# Meeting a Short Strand Between Charged Neighbors

## The site and the starting binder

Let's begin with the chemical problem. The target is a phosphohydrolase from *Bradyrhizobium retamae*, and the site lies near the end of its chain. A short strand offers backbone groups that a partner can pair with. On one side is a loop carrying acidic side chains, and on another is a helix that mixes acidic, basic and greasy residues. A binder has to satisfy the strand's backbone and also find the right side chains for very different surroundings.

Our binder was a nanobody, which meets this site with its three variable loops, CDR1, CDR2 and CDR3. Every effect I describe rests on how a structure prediction model scored the interface; the structures and outcomes are computed, not measured.

Target sequence: MYDGRMVDVLNLQPEDVRPHNFIHSICNLNRYTGHLPFPISVGLHSLRMAERVPPHLRQAALIHDWSEACFNDIASPIKATLGNYKKHEKAAGRVIFDAMHVPYELLAEIKQYDVKIRQDERIATWGYENWKSDKWTHDGDAQPIGITFVEQHWRDVRAEYTDYFVRYFPEQDLITWRT

Starting nanobody: QVQLQESGGGLVMTGGSLRLSCAVSGRTDDIYYVAWFRQAPGKEREFVSGMNWEQDWSYSADSVKDRFTISRDKTKNTVYLQMNSLKPEDTAVYYCAAVERGERLRLRRSDSYNYWGQGTQVTVSS

The predicted pose of the binder on its target:
Amino acid sequence: MYDGRMVDVLNLQPEDVRPHNFIHSICNLNRYTGHLPFPISVGLHSLRMAERVPPHLRQAALIHDWSEACFNDIASPIKATLGNYKKHEKAAGRVIFDAMHVPYELLAEIKQYDVKIRQDERIATWGYENWKSDKWTHDGDAQPIGITFVEQHWRDVRAEYTDYFVRYFPEQDLITWRT
Amino acid sequence: QVQLQESGGGLVMTGGSLRLSCAVSGRTDDIYYVAWFRQAPGKEREFVSGMNWEQDWSYSADSVKDRFTISRDKTKNTVYLQMNSLKPEDTAVYYCAAVERGERLRLRRSDSYNYWGQGTQVTVSS
Repeated sequence: MYDGRMVDVLNLQPEDVRPHNFIHSICNLNRYTGHLPFPISVGLHSLRMAERVPPHLRQAALIHDWSEACFNDIASPIKATLGNYKKHEKAAGRVIFDAMHVPYELLAEIKQYDVKIRQDERIATWGYENWKSDKWTHDGDAQPIGITFVEQHWRDVRAEYTDYFVRYFPEQDLITWRT
Repeated sequence: QVQLQESGGGLVMTGGSLRLSCAVSGRTDDIYYVAWFRQAPGKEREFVSGMNWEQDWSYSADSVKDRFTISRDKTKNTVYLQMNSLKPEDTAVYYCAAVERGERLRLRRSDSYNYWGQGTQVTVSS
């Protein structure tokens, strides 16, 4: 982990859930295996979603992909072919949500927004005319939320994400950034 | 080191307004977050409002969020607490506090803050 602790990701414990480790990691994990014309990190994705969901979903949106700090961002079609991968990721997700005091069942409500925001990401990177190409049929007829994604340095994304986190998780411990 | 100095406290009638100031001096580039706490007689210190030092993000306790506004004058290294629609239950000593970069922060917890001012009395009369 970013703080130098060894963590067993297949047997994640509540004390392993330290926000600054997860925030740093997801702000450095690029979506779509780094193939986008400019990087959109898991952290930026989660932050922009949290800004647009109803208030009761904001905490869940902000942390919904924290398990990817343990398991990486793997494309859903590939993930579906990897035996126990989803099971392990789900188990870690339950530990994370419990440690953060966010009801895990809210993740089901997040799913609809996750599908929609992928359309906004495609528009921002490959343009409006390519948004509905046959390559993207996995998401069906999902419409974008209307979020504008622009290229940002990962440190700026981490700073913005962190300020949002401190605001909406005021009872959680955070090690503040030195840089 | 960082030094904090509060000012602007006083006596005010119910419904009135005050603006508290927190002058921040010393190694201000070490600061991550600045907050106001208050302590009424016989009670624990409680979080009122706070903001990130470098960015304009702020958070206020629910009991004051519609009446109090925190802000910063970037040119003067001064943090303000504008208190409107004051009530007798707002009567307390108000403290300015700061936490350094690289330190543990639980936003509402007074034991997360490294530096404290001496406090300024606010008294709201009927």

Numbering simply runs along each chain as shown. In the starting model, the binder's CDR3 ran along target strand residues Leu174 to Thr176, with backbone hydrogen bonds from Glu100, Gly102, Glu103 and Leu105. Binder Arg104 and Arg106 both formed salt bridges with target Asp173. CDR1 and CDR2 contributed Tyr32, Trp57 and Tyr59.

## First looks at all three loops

The first design combined Y32A + R106K, in CDR1 and CDR3. The modelled interface deteriorated badly, and the working design stayed as it was. Tyr32 had rested on target Thr176, while Arg106 had bridged to Asp173 and hydrogen-bonded to the backbone of Glu171. The model found no reliable placement for either replacement. Alanine's small side chain probably gave up contact, but the pair cannot tell us how the blame divides.

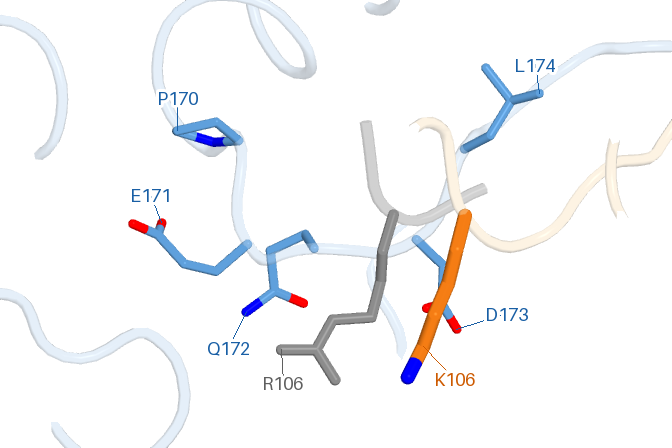
R106K at target residues Glu171, Gln172 and Asp173, with the old side chain in gray, the new one in orange and the target's residues in blue. Each close-up shows one of several predicted models, with close polar atoms joined by dashes; some don't hold up in repeat predictions, and the text doesn't count them.

Next came W57F + R108K, in CDR2 and CDR3. Computed binding went up, and both mutations entered the working design. Trp57 had touched target Asp163 on the helix; Phe57 lay against Ala159, Glu160 and Asp163. Arg108 had leaned on target Pro170, whereas Lys108 held no steady contact. The smaller aromatic ring may have settled better on the helix, but the two mutations were never separated.

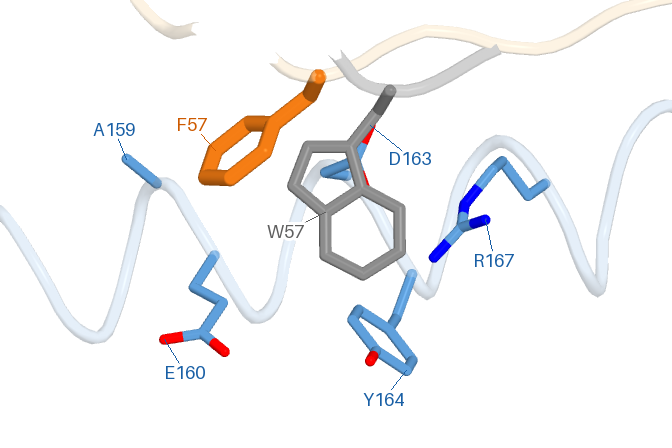
W57F beside target helix residues Ala159, Glu160 and Asp163.

## CDR3 along the strand and the acidic loop

The following design carried R104E + L105M, neighbors in CDR3. It was strongly disfavored by the calculation and was set aside. Arg104 had bridged to target Asp173 and lain against Ile175; Leu105 had paired backbone to backbone with Leu174 and covered Thr176. Neither new residue was placed with confidence. Glutamate puts a negative charge where Arg104 had faced an acid, so repulsion is a likely contributor, though methionine's share is unknown.

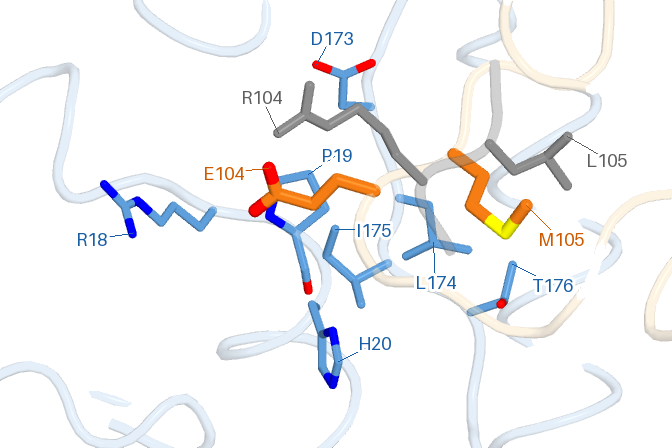
R104E and L105M, laid onto the earlier design's pose, near target Asp173, Leu174, Ile175 and Thr176.

R106P then changed a single CDR3 residue. Predicted affinity fell sharply, and the working design was kept. Arg106 had used its side chain to hydrogen-bond to the backbone of target Glu171 and to form a salt bridge with Asp173. Proline has neither the charge nor the polar side chain for those roles, which probably explains much of the drop. Its own position could not be trusted.

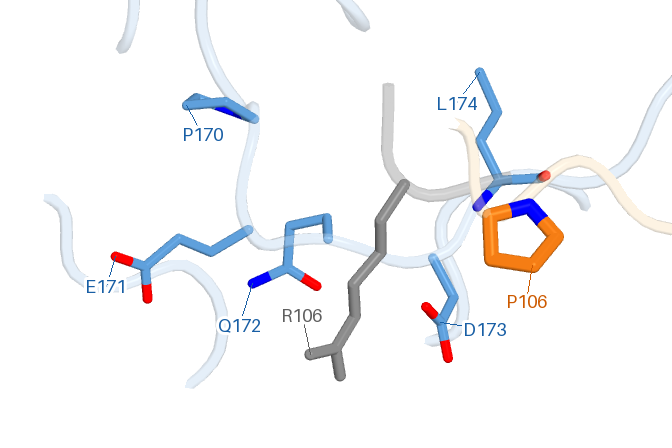
R106P at target residues Glu171 and Asp173.

With L105F, the question was whether a bulky aromatic could sit beside the strand. The mutation was predicted to be deleterious, by a clear but not extreme margin, and was dropped. The backbone pairing with target Leu174 survived, but the side chain exchanged Thr176 for Val166. Elsewhere, binder Tyr32 lost target Trp177 and Phe57 shifted along the helix, even as binder Asn52 gained a hydrogen bond to Asp163. Phenylalanine's extra size may have disturbed the fit around it.

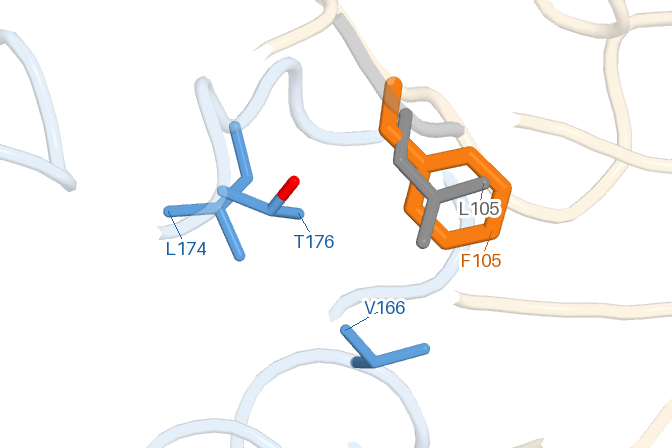
L105F near target residues Val166, Leu174 and Thr176.

R106E returned to the acidic loop with the opposite charge. The modelled interface again deteriorated severely, so the mutation was not carried forward. Arginine had bridged to target Asp173 and touched Glu171. Glutamate would bring a third negative charge close to those two, and repulsion is the natural inference. The model gave it no dependable position.

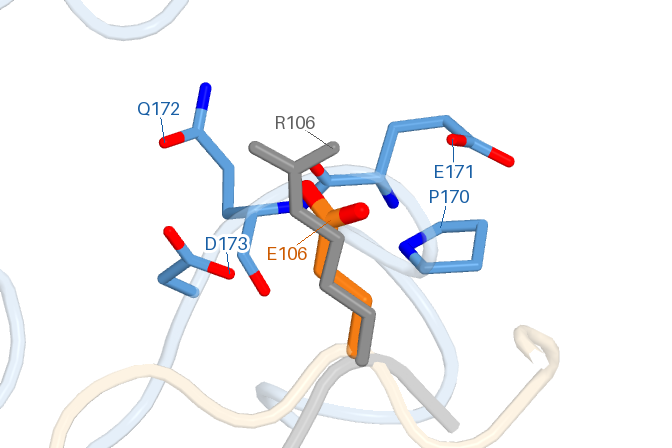
R106E, laid onto the earlier design's pose, at target residues Glu171 and Asp173.

## CDR1 at the end of the chain

Y32R took us back to CDR1. Computed binding improved, and Arg32 joined the working design. Tyr32 had lain against target Thr176 and Trp177. Arg32 kept Thr176 and added side-chain hydrogen bonds to the backbone of Trp177 and Arg178. Neighboring Tyr33 also gained contacts with Asp163, Val166 and Thr176, while Phe57 let go of Ala159 and Glu160. Arginine's long, polar side chain seems well matched to exposed backbone here.

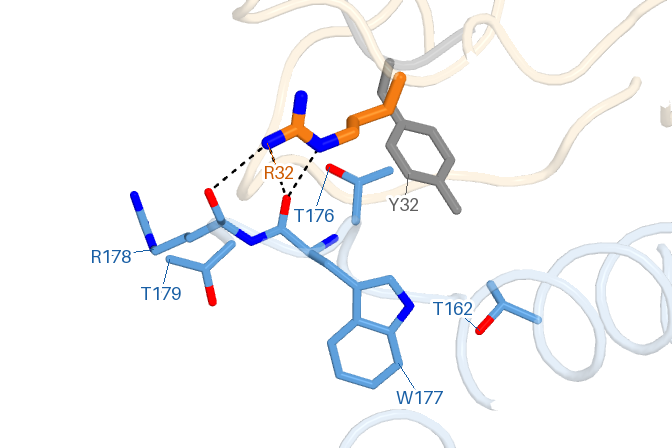
Y32R near target residues Thr176, Trp177 and Arg178.

R32L tested the same position with a greasy side chain. Predicted affinity dropped steeply, and arginine stayed. Leu32 still touched target Thr176, but the hydrogen bonds to the backbone of Trp177 and Arg178 were gone. Tyr33 lost Val166 and Thr176, and Glu100 lost its backbone hydrogen bond to Thr176; a new one from Gln55 to Asp163 did not make up for this. Leucine's side chain cannot hydrogen-bond, which plausibly accounts for part of the loss.

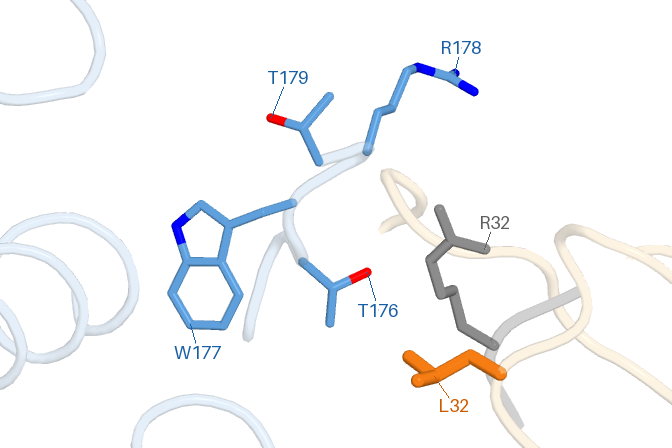
R32L near target residues Thr176, Trp177 and Arg178.

## Loop, helix and chain end together

R106K now appeared alone, in the improved background. It was predicted to be deleterious, though less drastically than the pair that had included it earlier, and it was rejected. Lys106 still touched target Glu171, Gln172 and Asp173 and hydrogen-bonded to the backbone of Glu171, but the salt bridge to Asp173 was no longer seen. Positive charge alone was evidently not enough; arginine's larger charged group may simply suit the acid better.

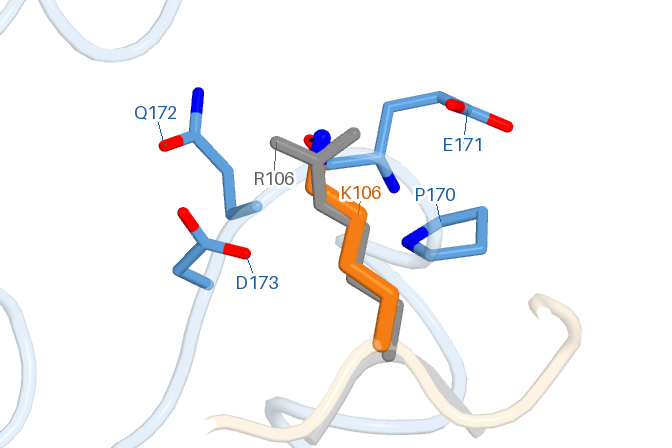
R106K at target residues Glu171, Gln172 and Asp173.

F57L came next, in CDR2. The calculation disfavored it clearly, and Phe57 was retained. The phenylalanine had touched target Asp163, Val166 and Arg167; leucine lay against Glu160 and Asp163 instead. A smaller side chain without an aromatic ring probably covered this part of the helix less well.

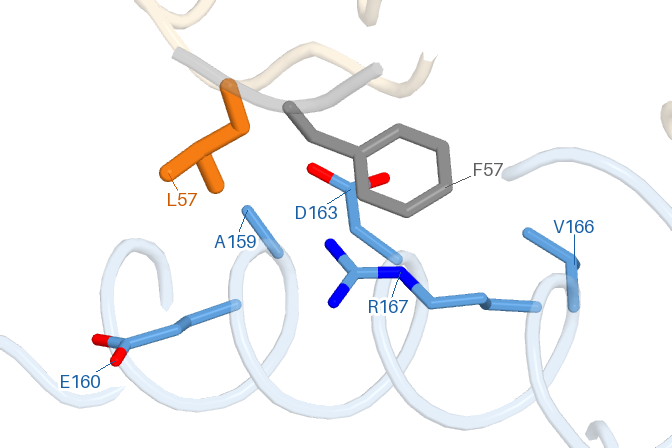
F57L beside target residues Glu160, Asp163, Val166 and Arg167.

The next design joined R101E + L107Y, both in CDR3. Computed binding went down heavily, and neither mutation was kept. Arg101 had hydrogen-bonded to the backbone of target Arg178 and lain against that residue, while Leu107 had covered Val166. Both replacements lacked a trustworthy position. Glutamate reverses the charge at 101, but its effect cannot be separated from that of the larger, more polar tyrosine at 107.

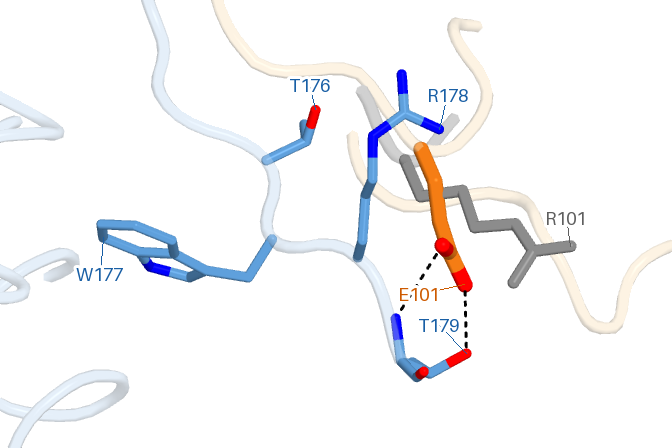
R101E near target residues Trp177 and Arg178.

N52S shortened a polar side chain in CDR2. The modelled interface worsened greatly, and asparagine remained. Asn52 had both touched target Asp163 and hydrogen-bonded to it. Serine can also form hydrogen bonds, so polarity alone does not explain the result; its shorter reach may. The model did not place it convincingly.

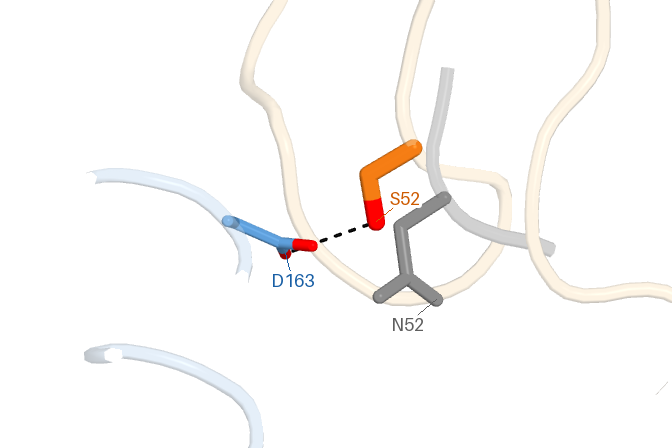
N52S at target residue Asp163.

## The acidic loop and the helix again

R106W offered the acidic loop a large aromatic. Predicted affinity collapsed, and Arg106 held its place. The arginine had lain along target Glu171, Gln172 and Asp173, with a salt bridge to the last. Tryptophan has bulk but no positive charge, so it could not replace that bridge, a likely reason for the loss. Its placement was unreliable.

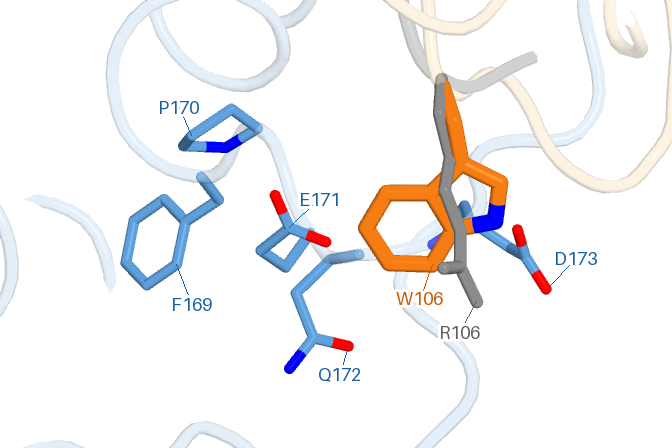
R106W, laid onto the earlier design's pose, at target residues Glu171, Gln172 and Asp173.

R104V removed the neighboring charge in CDR3. This too was strongly disfavored by the calculation, and the working design did not change. Arg104 had touched target Ile175 and bridged to Asp173. Valine might suit the isoleucine, but it cannot form a salt bridge, which probably mattered more. No dependable contacts could be read for it.

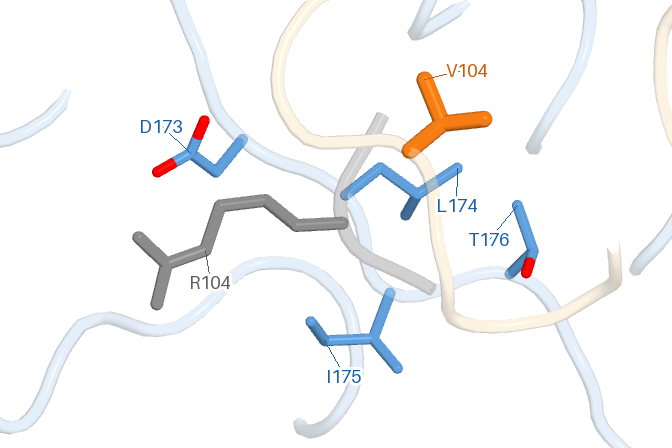
R104V, laid onto the earlier design's pose, near target Asp173 and Ile175.

F57R put a positive charge into CDR2. The modelled interface improved, and the mutation was adopted. Phe57 had touched target Asp163, Val166 and Arg167. Arg57 gave up the last two, lay against Glu160 and Asp163, and formed a salt bridge with Asp163. Tyr33 gained contact with Asp163 and Val99 with Thr176, while Gln55 lost Ala159. Attraction between opposite charges is the simplest explanation.

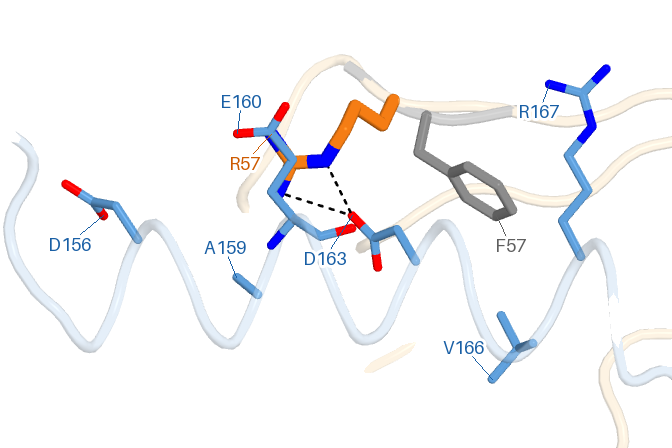
F57R beside target helix residues Glu160 and Asp163.

That last design was the overall best, and was predicted to be far better than the start, with a confidently modelled interface. It carries Y32R + W57R + R108K relative to the starting nanobody.

Final nanobody: QVQLQESGGGLVMTGGSLRLSCAVSGRTDDIRYVAWFRQAPGKEREFVSGMNWEQDRSYSADSVKDRFTISRDKTKNTVYLQMNSLKPEDTAVYYCAAVERGERLRLKRSDSYNYWGQGTQVTVSS

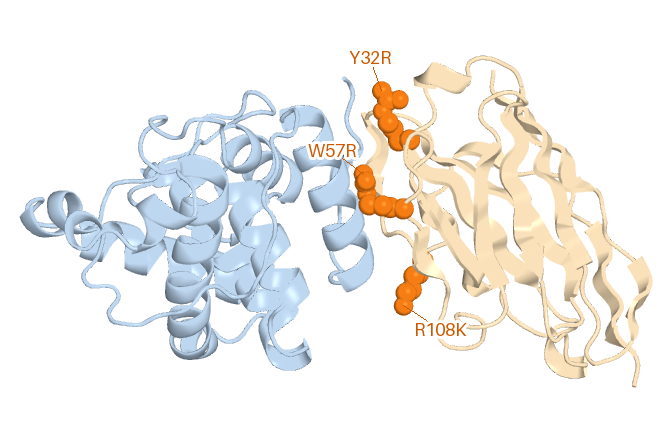
The whole final complex, with the target in pale blue, the binder in pale orange and the side chains that differ from the start as orange spheres.

## What this target wants from a binder

The predictions favor a CDR3 that pairs its backbone with target residues Leu174 to Thr176, flanked by arginines. At 106, arginine outscored lysine, proline, glutamate and tryptophan, so both positive charge and the particular side chain seem to count beside Glu171 and Asp173. At 104, valine failed alone and glutamate failed in a pair, which again supports arginine facing Asp173. Leucine is the safer choice at 105: phenylalanine did worse, while methionine was tried only alongside R104E.

In CDR1, position 32 favors a long side chain able to hydrogen-bond to the backbone of Trp177 and Arg178; leucine was a poor substitute for arginine. In CDR2, Asn52 should stay to hold Asp163. Position 57 accepted phenylalanine over leucine, but arginine, which can pair with Asp163, was better still.

Some doubt remains. R108K was never tested apart from W57F, nor R101E apart from L107Y, so keeping Arg101 and Leu107 is only the cautious reading. Above all, the predictions advise against placing negative charge near Glu171 and Asp173, or trading the arginines there for uncharged side chains.